Client: How does a nanobody grip a site where exposed aromatic rings lie among lysines, and backbone groups still need hydrogen-bond partners? That is the problem posed by the protein component of ribonuclease P from Bacillales.

The target sequence: MKKKNRIKKNEDFQQVFKKGKSIANRQFVIYTLHRAEEKEFRLGLSVSKKIGNAVTRNRVKRLVKQIFLEEKDFLSTGKDYIVIARKPAAELNYEEVRNSLFHLFKKARLLTKKKNGEK

The starting nanobody, numbered sequentially along its chain: EVQLVESGGGLVQPGGSLTLSCAASGSISRINVLAWYRQAPGKKRELVAGILFTGFKAYMDSVKGRFTISRDNAKNSVYLQMNSLRAEDTAVYYCAATSGNRPFREENFDYWGQGTLVTVSS

Predicted structure:
């Protein structure tokens, strides 16, 4: 995932947690914050130590990043996203992670019908 | 249900340090967000610091680098280490908690302590 699509600064994480919106299911929490000056989305990840060891946490992070990259063209832009993985996410394969995240994307209306940057 | 009791407030000179403690009745392992708020006389209550169950921490701008929030689930406690205290830090400090997955806004906190007074005076 490119540097421009990642939340890097701690301050930017803090603003999402202070001012954003949130939505959750059993496996994930997604915080979002609108950024009027940005054309791209940015992704931050937080995985609880309760989810498992470092190998498990890194696998969950990799799957979430993969899904955001795959859906880059259809995810609502101009937003910061923070995805928090909860303990049940440790049990999920790729398809299950994707289905769980899409449940939240749809519920929060984070998907566009058109490819970003196209008419 | 969670009940919160703050302690560690007091009178301190500018530049001094205090550690605030917040003892919880019940396990804080189910609490998703823990925070410290403060209210100076005649002012609205404001967020000082918050901590998520993941360990992410947030601070108001004026306390960054001076204050550190932490939690100890084994002791059912939340702490605020306050260093380099200034007169403008004088306030009643409140511990707050929620089991919800909501932003760090005052209306999102279900449990509040009674407060502990911190006075910074030369």

Consultant: It has to cover greasy surface while satisfying the polar groups around it. At the start, the binder's Leu52 and Phe56 in CDR2 and Phe104 in CDR3 converge on Phe17, in a target helix, while framework Lys64 forms a salt bridge with target Glu11. All structures and outcomes here come from computation, not measurement. Each trial makes a change to the incumbent, the best design so far, and is judged against it.

Client: Is isoleucine in place of Phe56 likely to make the binder stickier?

Consultant: No, it is predicted to be less sticky. The phenylalanine ring lies against target Phe13 and Phe17, and with isoleucine the complex cannot be modelled reliably. A shorter, branched side chain probably cannot span that aromatic pair.

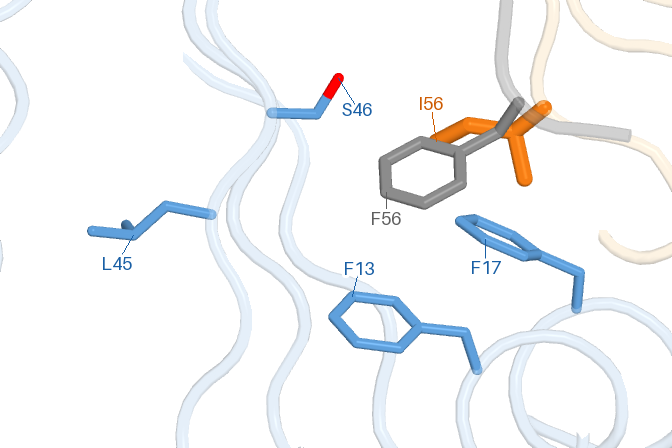
Isoleucine in place of Phe56, with the old side chain gray, the new one orange, and target residues including Phe13 and Phe17 blue. Here and below, any dashes link polar atoms that lie close in one sampled model; the text goes by what most predictions agree on, which may be fewer bonds.

Client: With leucine in place of Tyr59, would the complex be more or less stable?

Consultant: Less stable, by prediction. This CDR2 tyrosine hydrogen-bonds through its backbone to target Gln14 and Lys18. Leucine has the same backbone groups, yet the variant's placement is uncertain, so the contacts do not explain the loss.

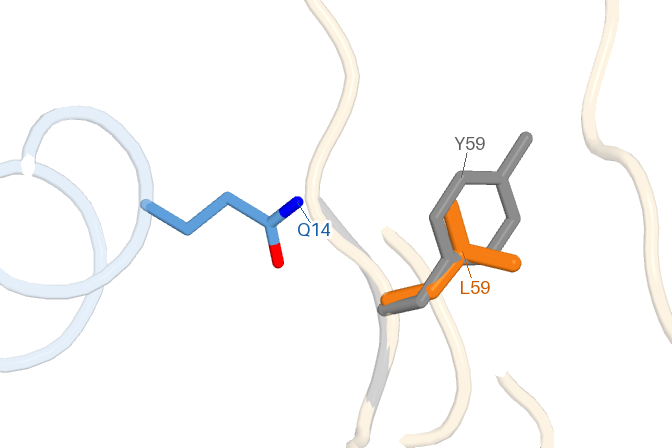
Leucine in place of Tyr59, laid onto the incumbent's pose beside target Gln14.

Client: Does tyrosine in place of Pro103 make this a better binder?

Consultant: No, a worse one is expected. The CDR3 proline only grazes target Phe17, Lys18, Gly20, Lys21, Ser22 and Tyr31. No trustworthy arrangement emerges for tyrosine, whose ring may be too large for the gap.

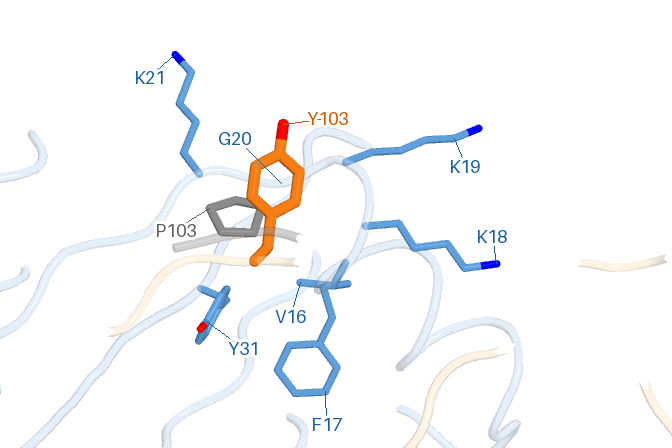
Tyrosine in place of Pro103, overlaid on the incumbent's pose near target Phe17, Gly20 and Tyr31.

Client: How would you classify the effect on binding of phenylalanine in place of Leu52?

Consultant: Predicted binding is decreased. Leucine rests on target Phe17, while the variant has no well-defined position on the target. Pairing aromatic rings can be favorable, but there may be too little room here for another ring.

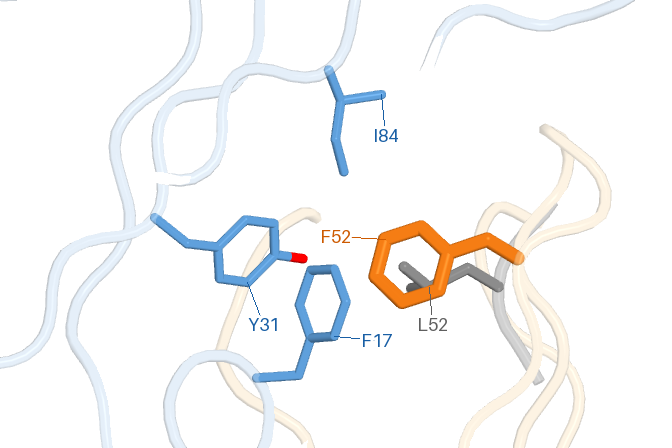
Phenylalanine in place of Leu52, with target Phe17, Tyr31 and Ile84.

Client: Is tyrosine in place of Phe104 a gain or a loss?

Consultant: A predicted loss. Phe104 leans on target Phe17, and their backbones share a hydrogen bond. Tyrosine adds only a hydroxyl, which might be costly to withdraw from water, though the variant's structure is too uncertain to tell.

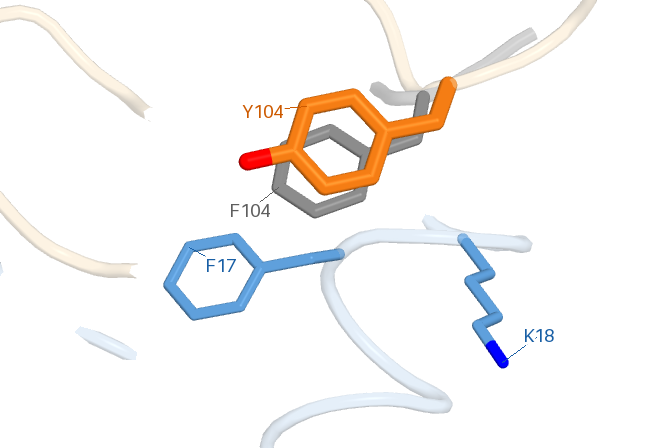
Tyrosine in place of Phe104, with target Phe17 and Lys18.

Client: If we put valine in place of the binder's Ser29, do we lose affinity?

Consultant: Yes, computed affinity falls, and the starting design remains the incumbent. This CDR1 serine makes a backbone hydrogen bond to target Lys50, and the variant gives no dependable complex. Valine could in principle make that bond too, so the cause is unclear.

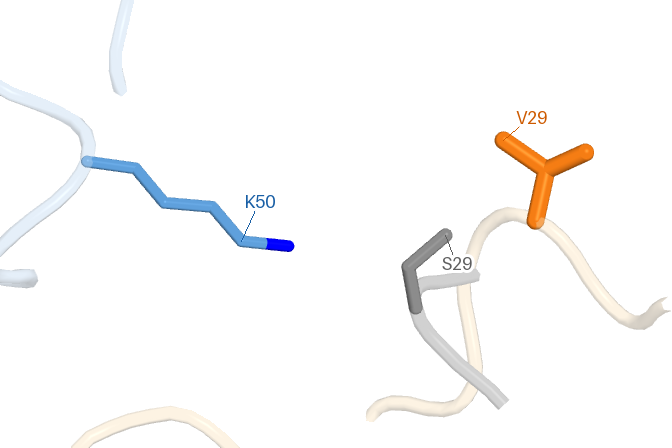
Valine in place of Ser29, laid onto the incumbent's pose beside target Lys50.

Client: Is threonine in place of Pro103 likely to make the binder stickier?

Consultant: Yes, it is predicted to be far stickier, and the change is carried forward. Where proline made glancing contact, threonine nestles against target Phe17, Gly20, Lys21 and Tyr31 and hydrogen-bonds to the Gly20 backbone. Its methyl and hydroxyl seem to suit a small recess that is partly greasy and partly polar.

The interface also shifts elsewhere. Binder Ala58 and Phe104 gain contact with target Lys18, binder Thr54 gives up its hydrogen bond and packing with target Ser46 and meets Ile84, and binder Phe53 leaves target Ser48.

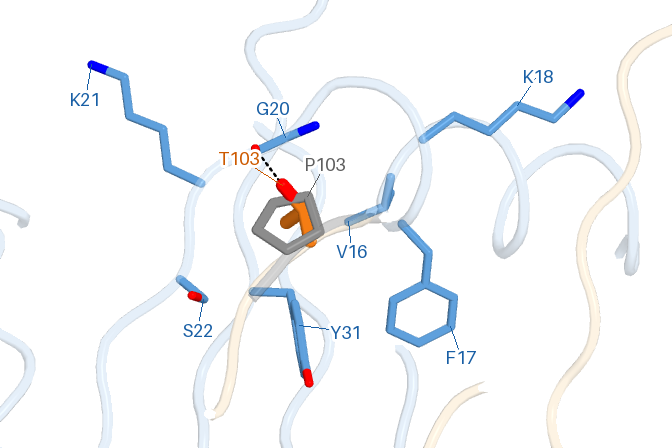
Threonine in place of Pro103, with target Phe17, Gly20, Lys21 and Tyr31.

Client: With aspartate in place of Ala58, would the complex be more or less stable?

Consultant: Much less stable, as modelled. This CDR2 alanine fits against target Gln14 and Lys18, and aspartate leaves the binding mode unresolved. A nearby lysine does not guarantee a salt bridge, and crowding a carboxylate into a methyl's space may cost more than the attraction repays.

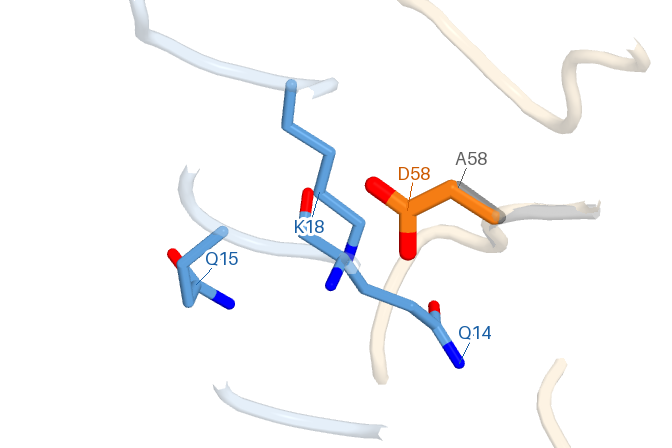
Aspartate in place of Ala58, overlaid on the incumbent's pose near target Gln14, Gln15 and Lys18.

Client: Does tryptophan in place of Leu52 make a better binder?

Consultant: No, the prediction is a far worse one. Leucine's contact with target Phe17 gives way to a complex with no reliable geometry. As with phenylalanine, excess bulk is a plausible cause.

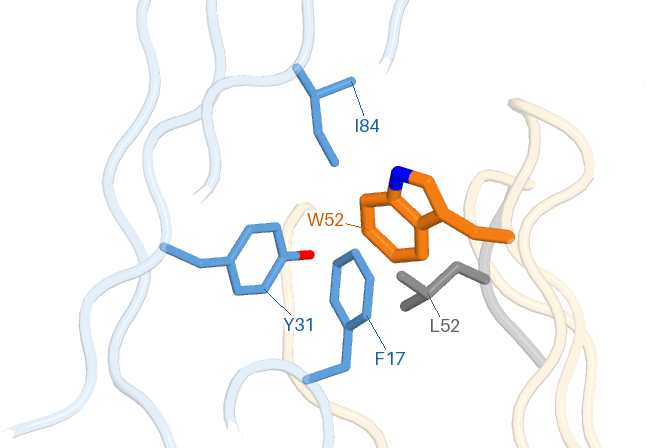
Tryptophan in place of Leu52, with target Phe17, Tyr31 and Ile84.

Client: Classify binding with lysine in place of Phe104: increased, decreased or unchanged?

Consultant: Sharply decreased, in the prediction. In the incumbent, Phe104 covers target Phe17 and Lys18 and keeps its backbone bond, whereas the variant cannot be placed with confidence. Lysine removes the ring and brings positive charge toward a lysine-rich stretch, and either could hurt.

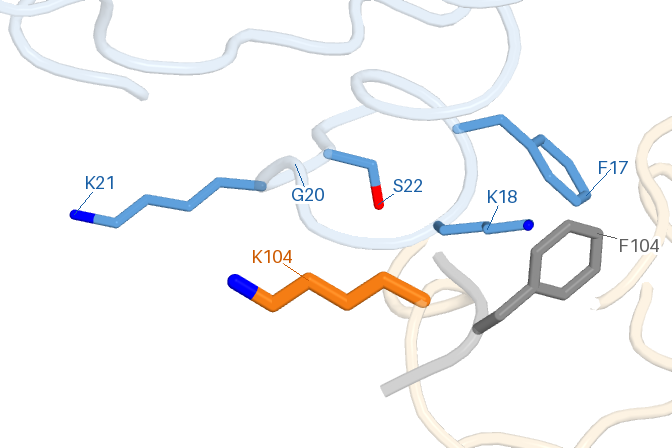
Lysine in place of Phe104, with target Phe17, Lys18 and Lys21.

Client: Is histidine in place of Thr103 a gain or a loss, in your view?

Consultant: A large predicted loss. Threonine both fills its recess and bonds to the backbone of target Gly20, while histidine yields no credible fit. Together with the tyrosine result, this suggests that a ring is too big here, even one able to hydrogen-bond.

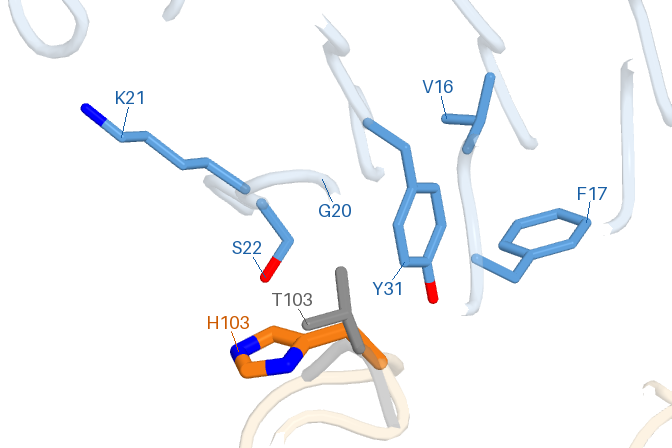
Histidine in place of Thr103, laid onto the incumbent's pose near target Phe17, Gly20 and Tyr31.

Client: With asparagine in place of Phe56, do we lose affinity?

Consultant: Yes, predicted affinity falls. The incumbent's ring reaches target Asn10, Phe13, Gln14 and Phe17. Asparagine keeps only Phe17 of these and adds a hydrogen bond to target Ser46, while binder Arg30 comes near the similarly charged target Arg86. The new bond apparently cannot make up for the lost packing and possible repulsion.

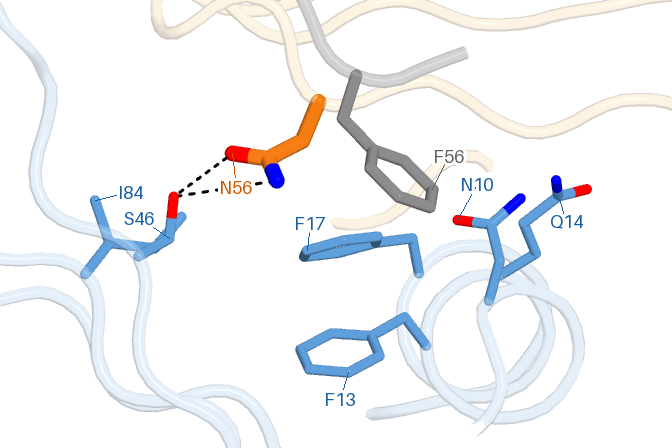
Asparagine in place of Phe56, with target Asn10, Phe13, Gln14, Phe17 and Ser46.

Client: Is isoleucine in place of Leu52 likely to make the binder stickier?

Consultant: Yes, it is expected to be stickier, and Ile52 joins Thr103 in the incumbent. Both isomers touch target Phe17, so the contacts alone do not explain the gain. Branching closer to the backbone may give a snugger fit.

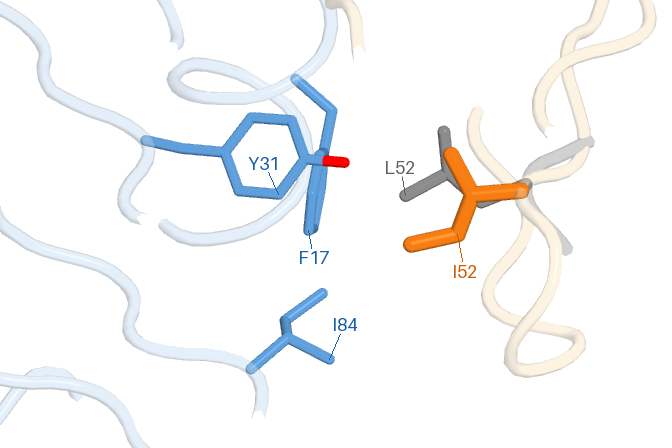
Isoleucine in place of Leu52, with target Phe17, Tyr31 and Ile84.

Client: Would serine in place of Thr103 leave the complex more or less stable?

Consultant: Less stable, as computed. Serine keeps the hydrogen bond to the backbone of target Gly20 but loses the packing against Phe17, Gly20, Lys21 and Tyr31. Since serine is threonine without the methyl, that group appears to contribute beyond the hydrogen bond.

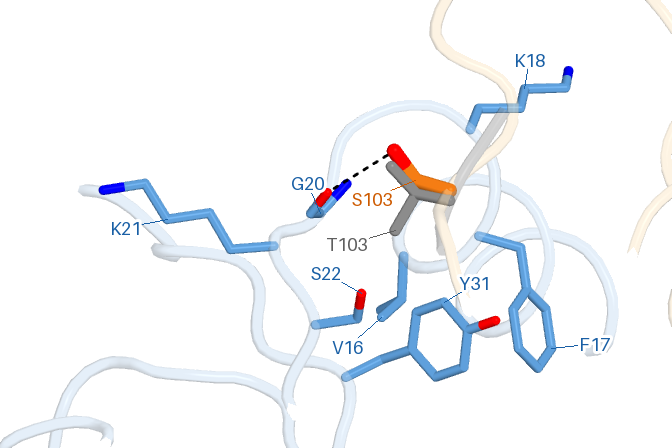
Serine in place of Thr103, with target Phe17, Gly20, Lys21 and Tyr31.

Client: Does valine in place of Ile52 make a better binder?

Consultant: No, a much worse one is predicted. Isoleucine reaches target Phe17, but with valine no convincing complex emerges. Valine branches the same way and is a carbon shorter, so reach probably matters as well as shape.

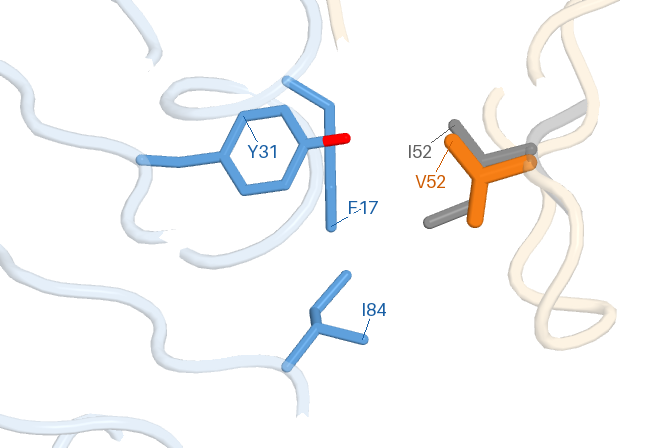
Valine in place of Ile52, with target Phe17, Tyr31 and Ile84.

Client: How would you classify binding with phenylalanine in place of Asn101?

Consultant: Predicted binding is increased, and this variant becomes the incumbent. The CDR3 asparagine touches target Val29 and makes a backbone hydrogen bond to target Ser22. Phenylalanine keeps both and extends to target Ala24 and Arg86, while binder Phe53 also gains contact with target Val29. The ring likely covers this nonpolar patch of strands better than an amide does, and arginine often pairs well with aromatic faces.

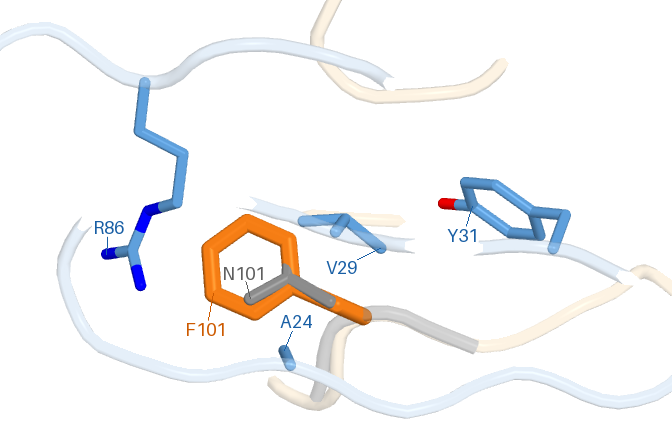
Phenylalanine in place of Asn101, with target Ala24, Val29, Tyr31 and Arg86.

Client: Is tyrosine in place of Ile52 a gain or a loss?

Consultant: A heavy loss in predicted binding, so isoleucine stays. It sits against target Phe17, whereas the tyrosine variant has no dependable placement. Like phenylalanine and tryptophan, tyrosine seems too bulky for this space.

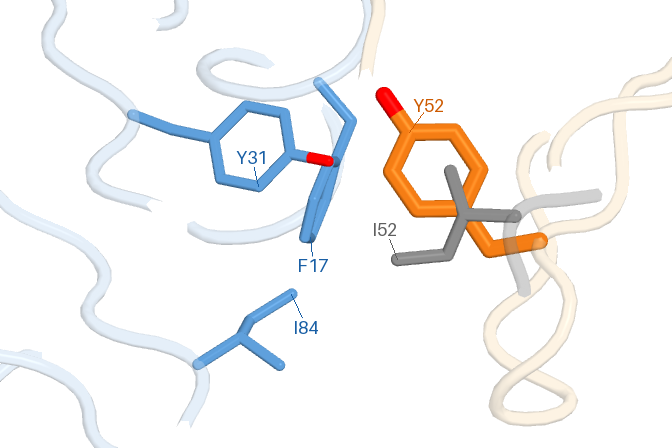
Tyrosine in place of Ile52, with target Phe17, Tyr31 and Ile84.

Client: Which design comes out best overall?

Consultant: The one with isoleucine in place of Leu52, phenylalanine in place of Asn101 and threonine in place of Pro103. It is predicted to bind far better than the start, and its interface is modelled with confidence.

Its sequence: EVQLVESGGGLVQPGGSLTLSCAASGSISRINVLAWYRQAPGKKRELVAGIIFTGFKAYMDSVKGRFTISRDNAKNSVYLQMNSLRAEDTAVYYCAATSGFRTFREENFDYWGQGTLVTVSS

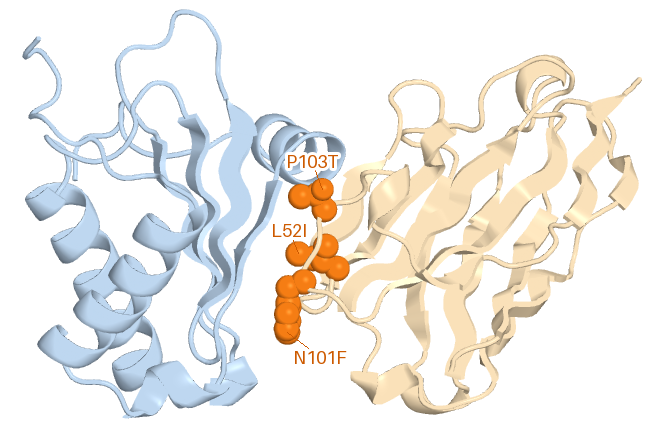
The whole final complex, with the target pale blue, the binder pale orange, and the side chains of Ile52, Phe101 and Thr103 as orange spheres.

Client: What does this target want from a binder?

Consultant: The predictions favor surrounding target Phe17 with closely fitted side chains: phenylalanine at binder positions 56 and 104, isoleucine at 52, and threonine at 103, which both packs and bonds to the target backbone. On the neighboring strands, they favor phenylalanine at binder position 101, over target Ala24 and Val29. Alanine at 58 and tyrosine at 59 are worth keeping against the target helix, as is serine at 29 in CDR1, though each is compared with only one alternative.

They disfavor aromatic rings at 52 or 103, trimming those positions to valine and serine respectively, aspartate at 58, lysine or tyrosine at 104, and giving up the ring at 56, even for a new hydrogen bond.